Q: The target is an ArnR1-like winged helix-turn-helix domain-containing protein from an unclassified Methanothrix.

Its sequence is: MPSRRSRDQLVCIILTICLGEGATKTKIIYDAGLNFNTVKSYLGLLIRKGLIEVVQGDLIRYKTTPKGEKALRCLKELEAIYS

The starting antibody Fv, numbered sequentially along each chain, is: VH: QVQLQQSDAELVKPGASVKISCKASGYTDNMNSFHWVKQKPEQGLEWIGYIILEFGLTKYNEKFKGKATLTADKSSSTAYMQLNSLTSEDSAVYFCKMLPPDYWGQGTTLTVSS VL: DIVMTQSQKFMSTSLGNRVSVTCKASQNIDSNVAWFQQKPGQSPKTLIYSASTRQSGVPDRFTGSGSGTDFTLTINNVQSEDLAEYFCQQFYGETRTFGGGTKLEIK

Co-folded model of the target and the binder:
């Protein structure tokens, strides 16, 4: 089981990739260096918490919400304190 | 615009350790993942693992746990891979690869000879 | 680990022809495959990710297709600069694995 800090770091990575216009699931997996099951699990969590929204189109994209951007800033600040 | 510059070729004796560097220039996001890939002559590619520059967060291919240690210096945008207890099986070209964006370093040739 | 099999190690073709490089995964990996080109003496270059998404700057004569277990890289209108080795890679599992490679010769 990854530590709370490691999980928060993975959240930061995924929220960052999904900034702006968002990203498809496969792009998230590819860019983050993660695997299918890990990304599926984190996307589920982040959607439930309102940090990522699903955008329908030609492809399904995952986009960081304004709440997700706030969370990203807070997590980065916390990471800087622990460094 | 981004360039990945790897350290020079190494010739080392069995049992030694080596540390290969991969420096990114022209982009300093630090959320990038740096992947390491091994290619032996006339053979395919093996993924070693990655490190995320900003956090020092690592993931290893189980085959390379204990052989490779990934570290990073975010102030210089440099990822490092240390290879321990070298044998002739470690002789290869080692590539670093950054994501995102997708860029490859030029490769570092390691020769382990007795 | 997920095994990626490129059954043809060598392929030969002529300028202007179409060639297809195949890759088979040992399990369903959806569209989590990337294709790389490696010219002699050079680093690999990413051509395709997500099975069919062309990387920026890659000519549109390179196309990727497939899902599940069977994937294809198709090179239309083969050019002399396409002389290279082509690798598939899966990024579905915890370990990234590559196919064994397919060397393309141009007669």
């Amino acid at each position: 089981m990854p530590s709370r800090r490691s999980r928060d770091q993975l959240v930061c990575i995924i929220l960052t990739i999904c900034l702006g216009e968002g990203a498809t699931k496969t792009k998230i997996i590819y860019d983050a260096g993660l695997n299918f099951n890990t990304v599926k699990s984190y996307l589920g969590l982040l959607i439930r918490k309102g940090l990522i929204e699903v955008v329908q189109g030609d492809l399904i994209r995952y986009k960081t919400t304004p709440k997700g951007e706030k969370a990203l800033r807070c997590l980065k600040e916390l990471e800087a304190i622990y460094s | 615009q981004v360039q990945l510059q790897q350290s020079d070729a190494e010739l080392v004796k069995p049992g030694a350790s080596v540390k290969i560097s991969c420096k990114a220039s022209g982009y300093t996001d630090n959320m990038n993942s740096f992947h390491w890939v091994k290619q032996k002559p006339e053979q395919g590619l093996e993924w070693i693992g990655y490190i995320i520059l900003e956090f020092g967060l690592t993931k290893y291919n189980e085959k390379f746990k204990g052989k490779a240690t990934l570290t990073a210096d975010k102030s210089s945008s440099t990822a490092y891979m240390q290879l321990n207890s070298l044998t002739s099986e470690d002789s290869a070209v080692y590539f670093c690869k950054m994501l995102p964006p997708d860029y490859w370093g030029q490769g570092t040739t390691l020769t382990v000879s007795s | 680990d997920i095994v990626m099999t490129q059954s043809q190690k060598f392929m030969s073709t002529s300028l202007g022809n179409r060639v297809s490089v195949t890759c088979k995964a040992s399990q369903n990996i959806d569209s989590n495959v990337a294709w790389f080109q490696q010219k002699p003496g050079q680093s690999p270059k990413t051509l395709i990710y997500s099975a069919s998404t062309r990387q920026s700057g890659v000519p549109d004569r390179f196309t990727g297709s497939g899902s599940g277990t069977d994937f294809t890289l198709t090179i239309n209108n083969v050019q002399s600069e396409d002389l290279a080795e082509y690798f598939c890679q899966q990024f579905y599992g915890e370990t990234r694995t590559f196919g064994g490679g397919t060397k393309l010769e141009i007669k």

A: All structures and binding outcomes here are computed predictions, not measurements.

Q: The first candidate is L:p.Ser50Leu, in the light chain's CDR-L2, where the serine hydrogen-bonds to target Thr26. Does it bind more poorly than the start, as my colleague thinks?

A: Yes, predicted binding is far weaker, so the start remains the working design. The variant cannot be placed reliably on the target. Leucine's side chain cannot hydrogen-bond, which may explain the loss.

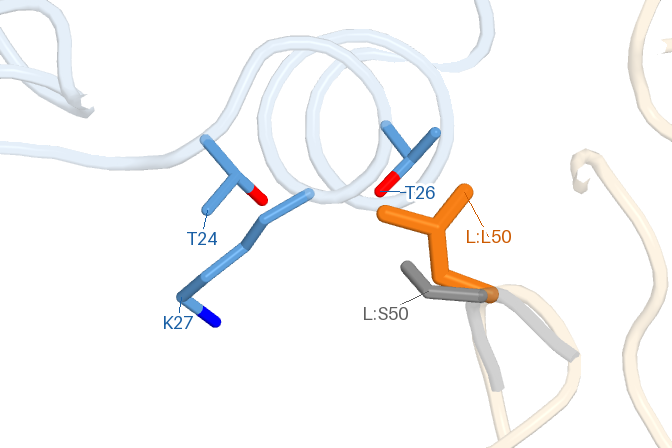
L:p.Ser50Leu overlaid on the earlier pose, with the old side chain gray, the new one orange, and target Thr24, Thr26 and Lys27 blue. These views use one predicted model apiece and draw its polar contacts as dashes; the discussion ignores those that don't recur across predictions.

Q: In the heavy chain's CDR-H2, H:Ile52 rests against target Ile13. In which direction does H:p.Ile52Tyr push binding?

A: Upward, by prediction, and the edit is kept. Tyrosine meets the same helix residue, perhaps covering it better with its broad ring.

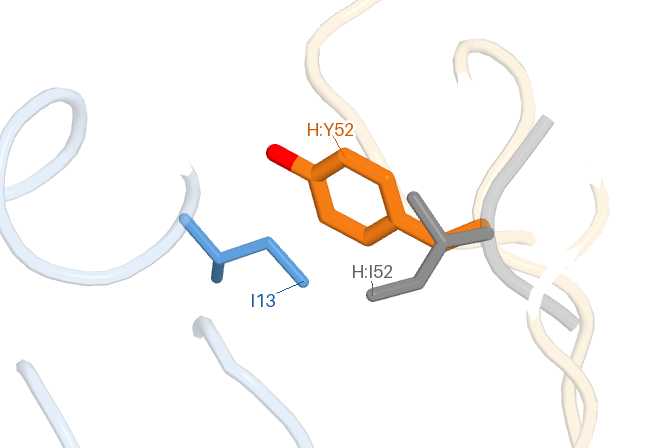
H:p.Ile52Tyr beside target Ile13.

Q: L:Gln55 in CDR-L2 has no lasting target contact, while L:Glu94 in CDR-L3 hydrogen-bonds to target Asn35. Is L:p.Gln55Tyr/L:p.Glu94Asp tolerated without loss of affinity?

A: Yes, and predicted affinity even improves, so both edits join the working design. L:Tyr55 makes no consistent contact, L:Asp94 keeps the bond, and framework L:Tyr49 loses contact with target Tyr30. These contacts don't explain the gain, and neither edit can be credited alone.

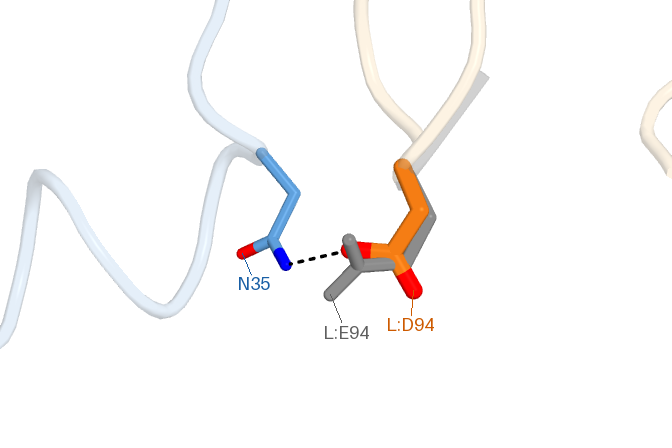
L:p.Glu94Asp beside target Asn35.

Q: If L:p.Asp94Leu replaced that aspartate bonded to target Asn35, would the complex be more or less stable?

A: Much less stable in the model, so aspartate stays. Leucine touches Asn35 without bonding to it. H:Met31 also loses contact with target Lys76, and H:Tyr50 its bond to the target's Gly33 backbone. The asparagine probably needs a polar partner.

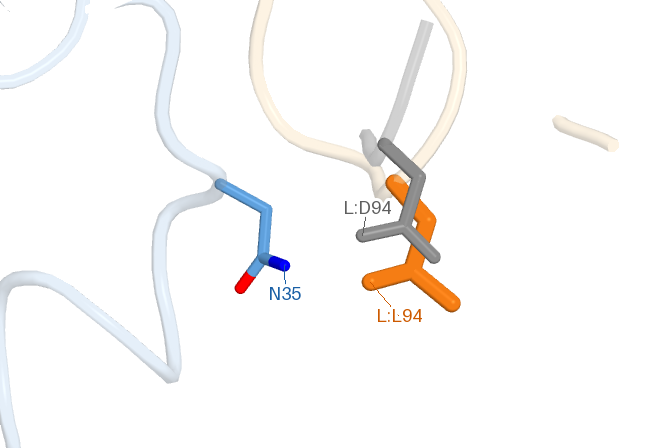
L:p.Asp94Leu beside target Asn35.

Q: H:Phe55 in CDR-H2 lies against target Gln9, Cys12, Ile13 and Glu79. L:Arg96 in CDR-L3 bonds to the target backbone at Ile29 and Leu34 and touches Gly33. Is my colleague right that H:p.Phe55Pro/L:p.Arg96Gln weakens binding?

A: Yes, computed binding falls sharply, and the pair is dropped. No dependable bound arrangement emerges. Losing either the ring's packing or arginine's reach could be responsible.

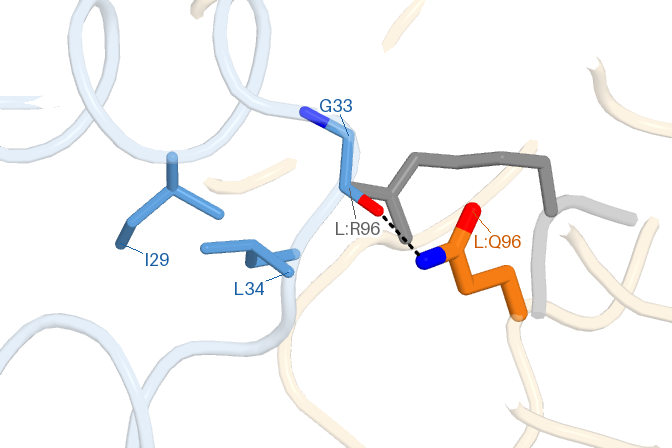
L:p.Arg96Gln with target Ile29, Gly33 and Leu34.

Q: Which way does binding move with L:p.Arg96Lys alone, at that same backbone-binding arginine?

A: Downward in the prediction, so arginine stays. Lysine retains only the bond to target Leu34, and H:Tyr50 loses its bond to target Gly33. Positive charge seems insufficient without arginine's branched end, which can bridge several backbone carbonyls.

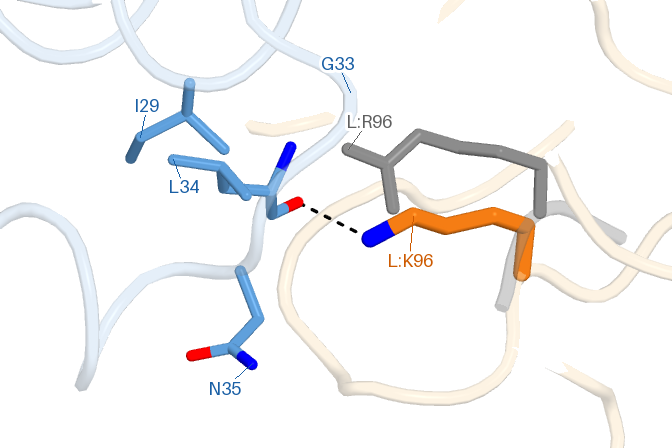
L:p.Arg96Lys with target Ile29, Gly33, Leu34 and Asn35.

Q: In the working design, H:Tyr52 touches target Ile13 and now also bonds to the Ala32 backbone. Is the reversal H:p.Tyr52Ile tolerated?

A: No, predicted affinity is lost, and tyrosine stays. Isoleucine keeps the Ile13 contact but not the bond, while H:Tyr50 switches its backbone bond from target Gly33 to Ala32. Tyrosine appears to help by combining packing with a polar tip.

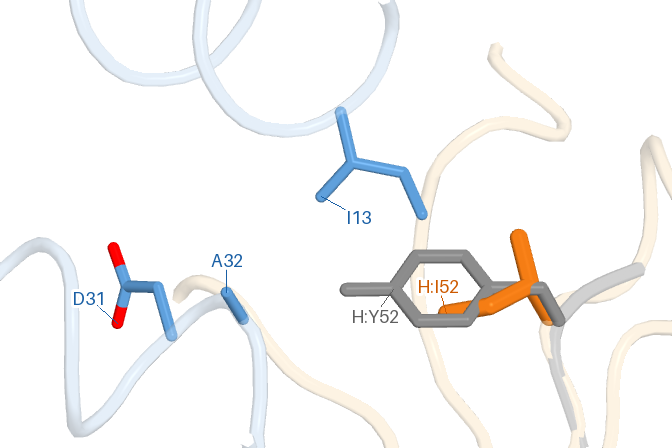
H:p.Tyr52Ile with target Ile13, Asp31 and Ala32.

Q: H:Glu54 in CDR-H2 has no persistent partner on the target. Would H:p.Glu54Phe make the complex more or less stable?

A: More stable, as modelled, and the edit is carried forward. The ring lies against target Lys76 and Glu79. It probably exploits the nonpolar stems of these charged helix residues, and removing glutamate may also ease repulsion from Glu79.

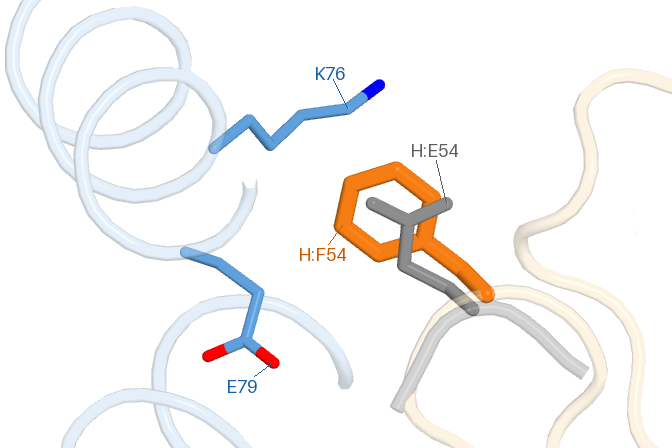
H:p.Glu54Phe with target Lys76 and Glu79.

Q: H:Leu99 in CDR-H3 sits against target Asp31. My colleague expects poorer binding from H:p.Leu99Ile. Do you agree?

A: No, predicted binding is comparable, and the working design keeps leucine. Isoleucine touches target Tyr30 as well as Asp31, but the two equally sized nonpolar side chains seem to serve about equally well.

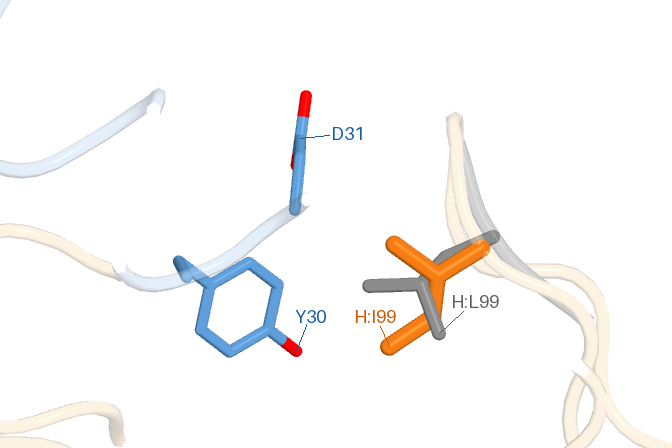
H:p.Leu99Ile with target Tyr30 and Asp31.

Q: H:Met31 in CDR-H1 touches target Cys12, Ile13, Thr16 and Lys76, and H:Phe54 meets target Lys76 and Glu79. In which direction does H:p.Met31Pro/H:p.Phe54Tyr push binding?

A: Downward, as computed, and neither edit is kept. Proline reaches only target Ile13 and Thr16, and tyrosine only Glu79. Reduced packing is a plausible cause, though the two effects cannot be separated.

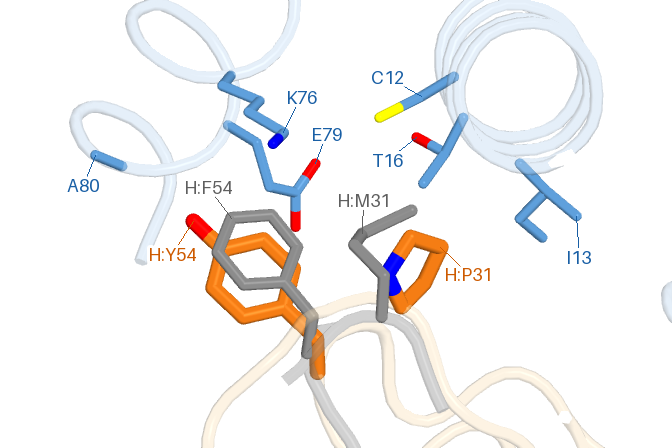
H:p.Met31Pro/H:p.Phe54Tyr with target Cys12, Ile13, Thr16, Lys76 and Glu79.

Q: The candidate H:p.Leu99Ile/L:p.Ser31Lys changes the leucine on target Asp31 along with a CDR-L1 serine that grazes target Thr26. Is it tolerated?

A: Yes, with predicted affinity essentially unchanged, so the working design stands. Isoleucine again adds contact with target Tyr30. Lysine only brushes Thr26, probably too lightly to matter.

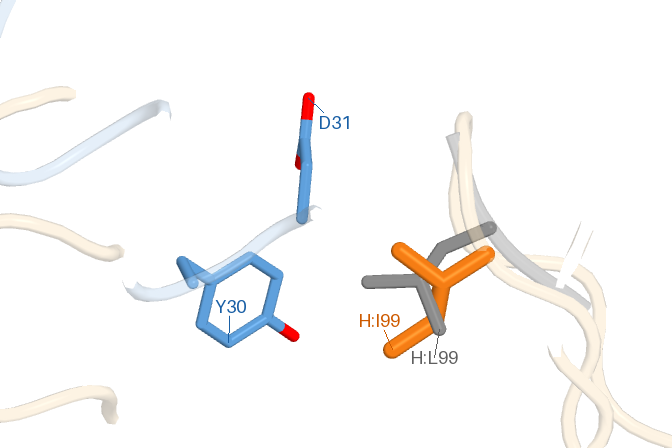
H:p.Leu99Ile, one edit of the pair, with target Tyr30 and Asp31.

Q: If L:p.Ser50Asp replaced the serine that hydrogen-bonds to target Thr26, would the complex be more or less stable?

A: About equally stable in the model, and serine stays. Aspartate keeps the bond and also rests against Thr26. Since the similarly sized leucine fared so badly, hydrogen bonding seems to matter more here than smallness.

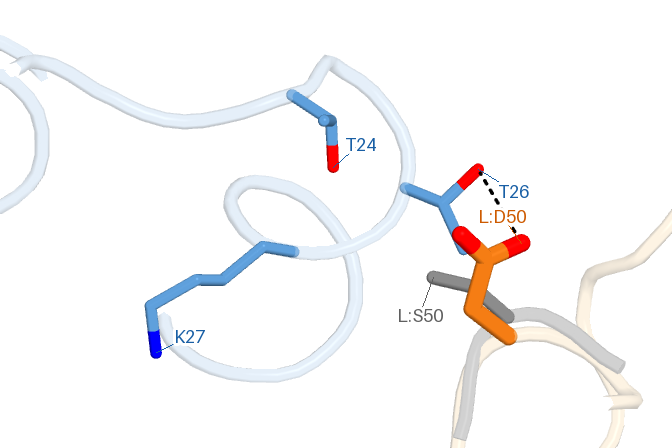
L:p.Ser50Asp with target Thr24, Thr26 and Lys27.

Q: H:Asp102 in CDR-H3 both touches target Tyr30 and hydrogen-bonds to it. My colleague thinks H:p.Asp102Leu binds more poorly. Is that true?

A: Yes, predicted binding is much weaker, and the edit is discarded. Leucine hardly reaches Tyr30, H:Lys97 loses its own bond to that tyrosine, and H:Tyr50 loses its bond to the target's Gly33 backbone. Aspartate probably organizes a polar network around Tyr30 that leucine cannot support.

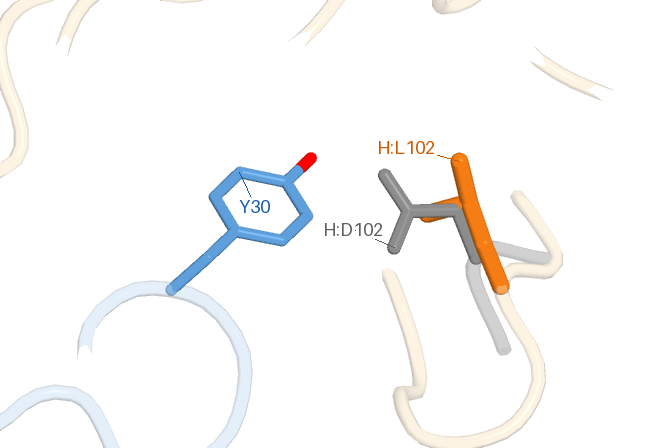
H:p.Asp102Leu beside target Tyr30.

Q: H:p.Leu99Ile/L:p.Ser50Asp combines the edits at the leucine on target Asp31 and the serine bonded to target Thr26. Which way does binding go?

A: Nowhere much, by prediction, so the pair is not adopted. Both new residues make the contacts they made separately. L:Asp30 gains contact with target Phe36, while H:Met31 loses target Cys12, Ile13 and Lys76. The gains and losses may offset each other.

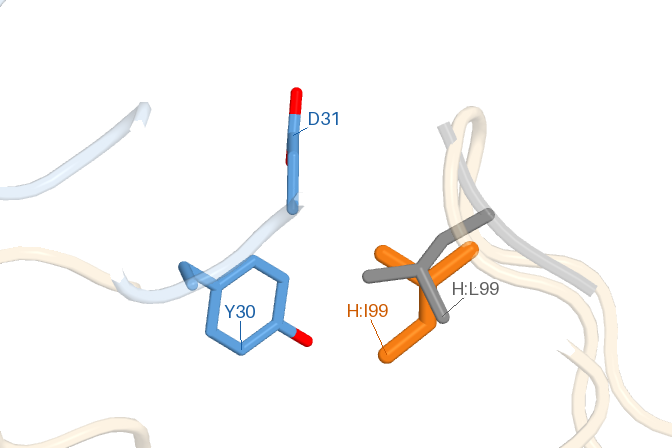
H:p.Leu99Ile in the combined candidate, with target Tyr30 and Asp31.

Q: Is L:p.Ser31Lys tolerated by itself, at the serine that just brushes target Thr26?

A: Yes, computed affinity is about the same, and serine remains. Lysine finds no regular partner on the target, which suggests that this position contributes little.

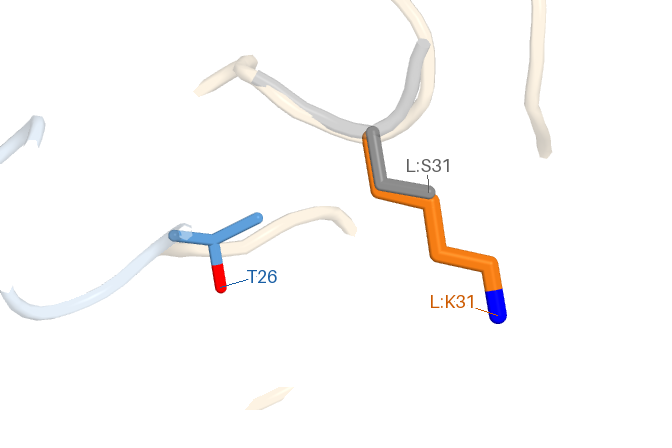
L:p.Ser31Lys near target Thr26.

Q: H:Tyr52 lies on target Ile13 and at this stage bonds to the target backbone at Asp31 and Ala32. L:Tyr92 in CDR-L3 rests against target Phe36, and their backbones share a hydrogen bond. Would H:p.Tyr52Phe/L:p.Tyr92Asn make the complex more or less stable?

A: Less stable, as predicted, so both tyrosines stay. Phenylalanine keeps the Ile13 contact but has no hydroxyl for the bonds. Asparagine keeps the backbone bond to Phe36 but loses the packing. H:Met31 also parts from target Ile13 and Lys76. Either edit, or both, could account for the decline.

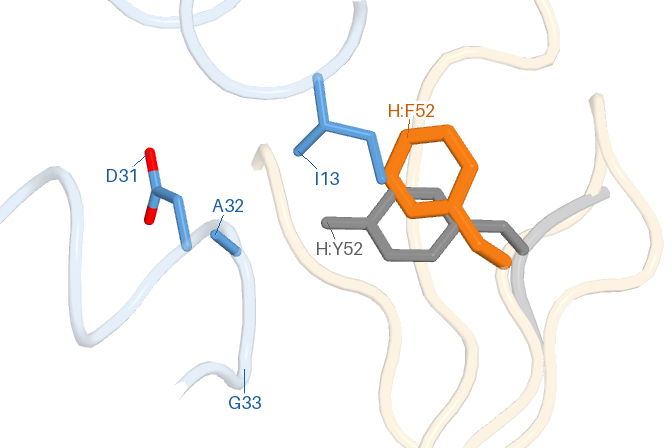
H:p.Tyr52Phe with target Ile13, Asp31, Ala32 and Gly33.

Q: L:Thr53 in CDR-L2 makes no sustained contact with the target. My colleague suspects that L:p.Thr53Ser weakens binding. What is your opinion?

A: Predicted binding is comparable, and the working design keeps threonine. Serine does not engage the target either, so the missing methyl group probably matters little.

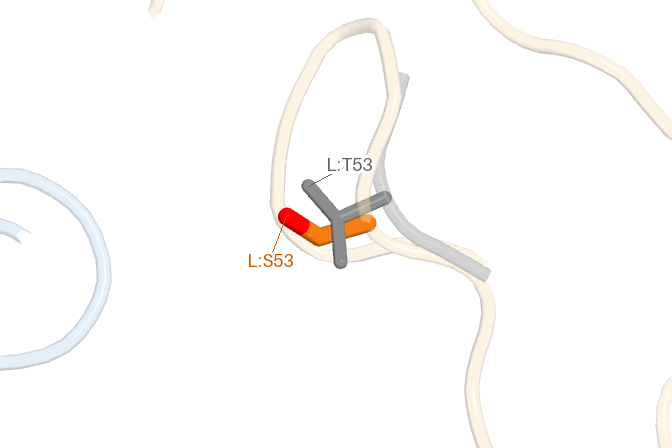
L:p.Thr53Ser, with no target residue close enough to be drawn.

Q: Which design comes out best overall?

A: The one carrying H:p.Ile52Tyr/H:p.Glu54Phe/L:p.Gln55Tyr/L:p.Glu94Asp. It is predicted to bind far better than the start, and its interface is modelled with confidence.

Its sequence is: VH: QVQLQQSDAELVKPGASVKISCKASGYTDNMNSFHWVKQKPEQGLEWIGYIYLFFGLTKYNEKFKGKATLTADKSSSTAYMQLNSLTSEDSAVYFCKMLPPDYWGQGTTLTVSS VL: DIVMTQSQKFMSTSLGNRVSVTCKASQNIDSNVAWFQQKPGQSPKTLIYSASTRYSGVPDRFTGSGSGTDFTLTINNVQSEDLAEYFCQQFYGDTRTFGGGTKLEIK

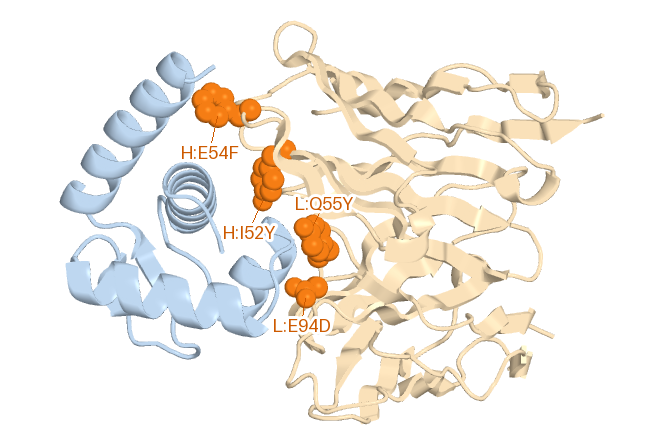
The whole final complex, with the target pale blue, the binder pale orange and the side chains that differ from the start as orange spheres.

Q: What does this target want from a binder?

A: On the helical surface around target Cys12, Ile13, Lys76 and Glu79, the predictions favor large, mostly nonpolar side chains. H:Tyr52 offers a ring plus a hydroxyl for the target backbone, and H:Phe54 adds packing that glutamate lacked. H:Met31 and H:Phe55 cover the same surface, though they were changed only alongside other residues.

From target Thr26 to Phe36, they favor well-placed hydrogen bonds: serine or aspartate at L:50 for Thr26, H:Asp102 with H:Lys97 for Tyr30, L:Asp94 for Asn35, and L:Arg96 for the Ile29 and Leu34 backbone. The rings of L:Phe91 and L:Tyr92 supply packing nearby.

The predictions argue against leucine at L:50, L:94 or H:102, against even lysine in place of L:Arg96, and, less certainly, against proline at H:31 or H:55. The edits tried at H:99, L:31 and L:53 leave predicted binding about where it was.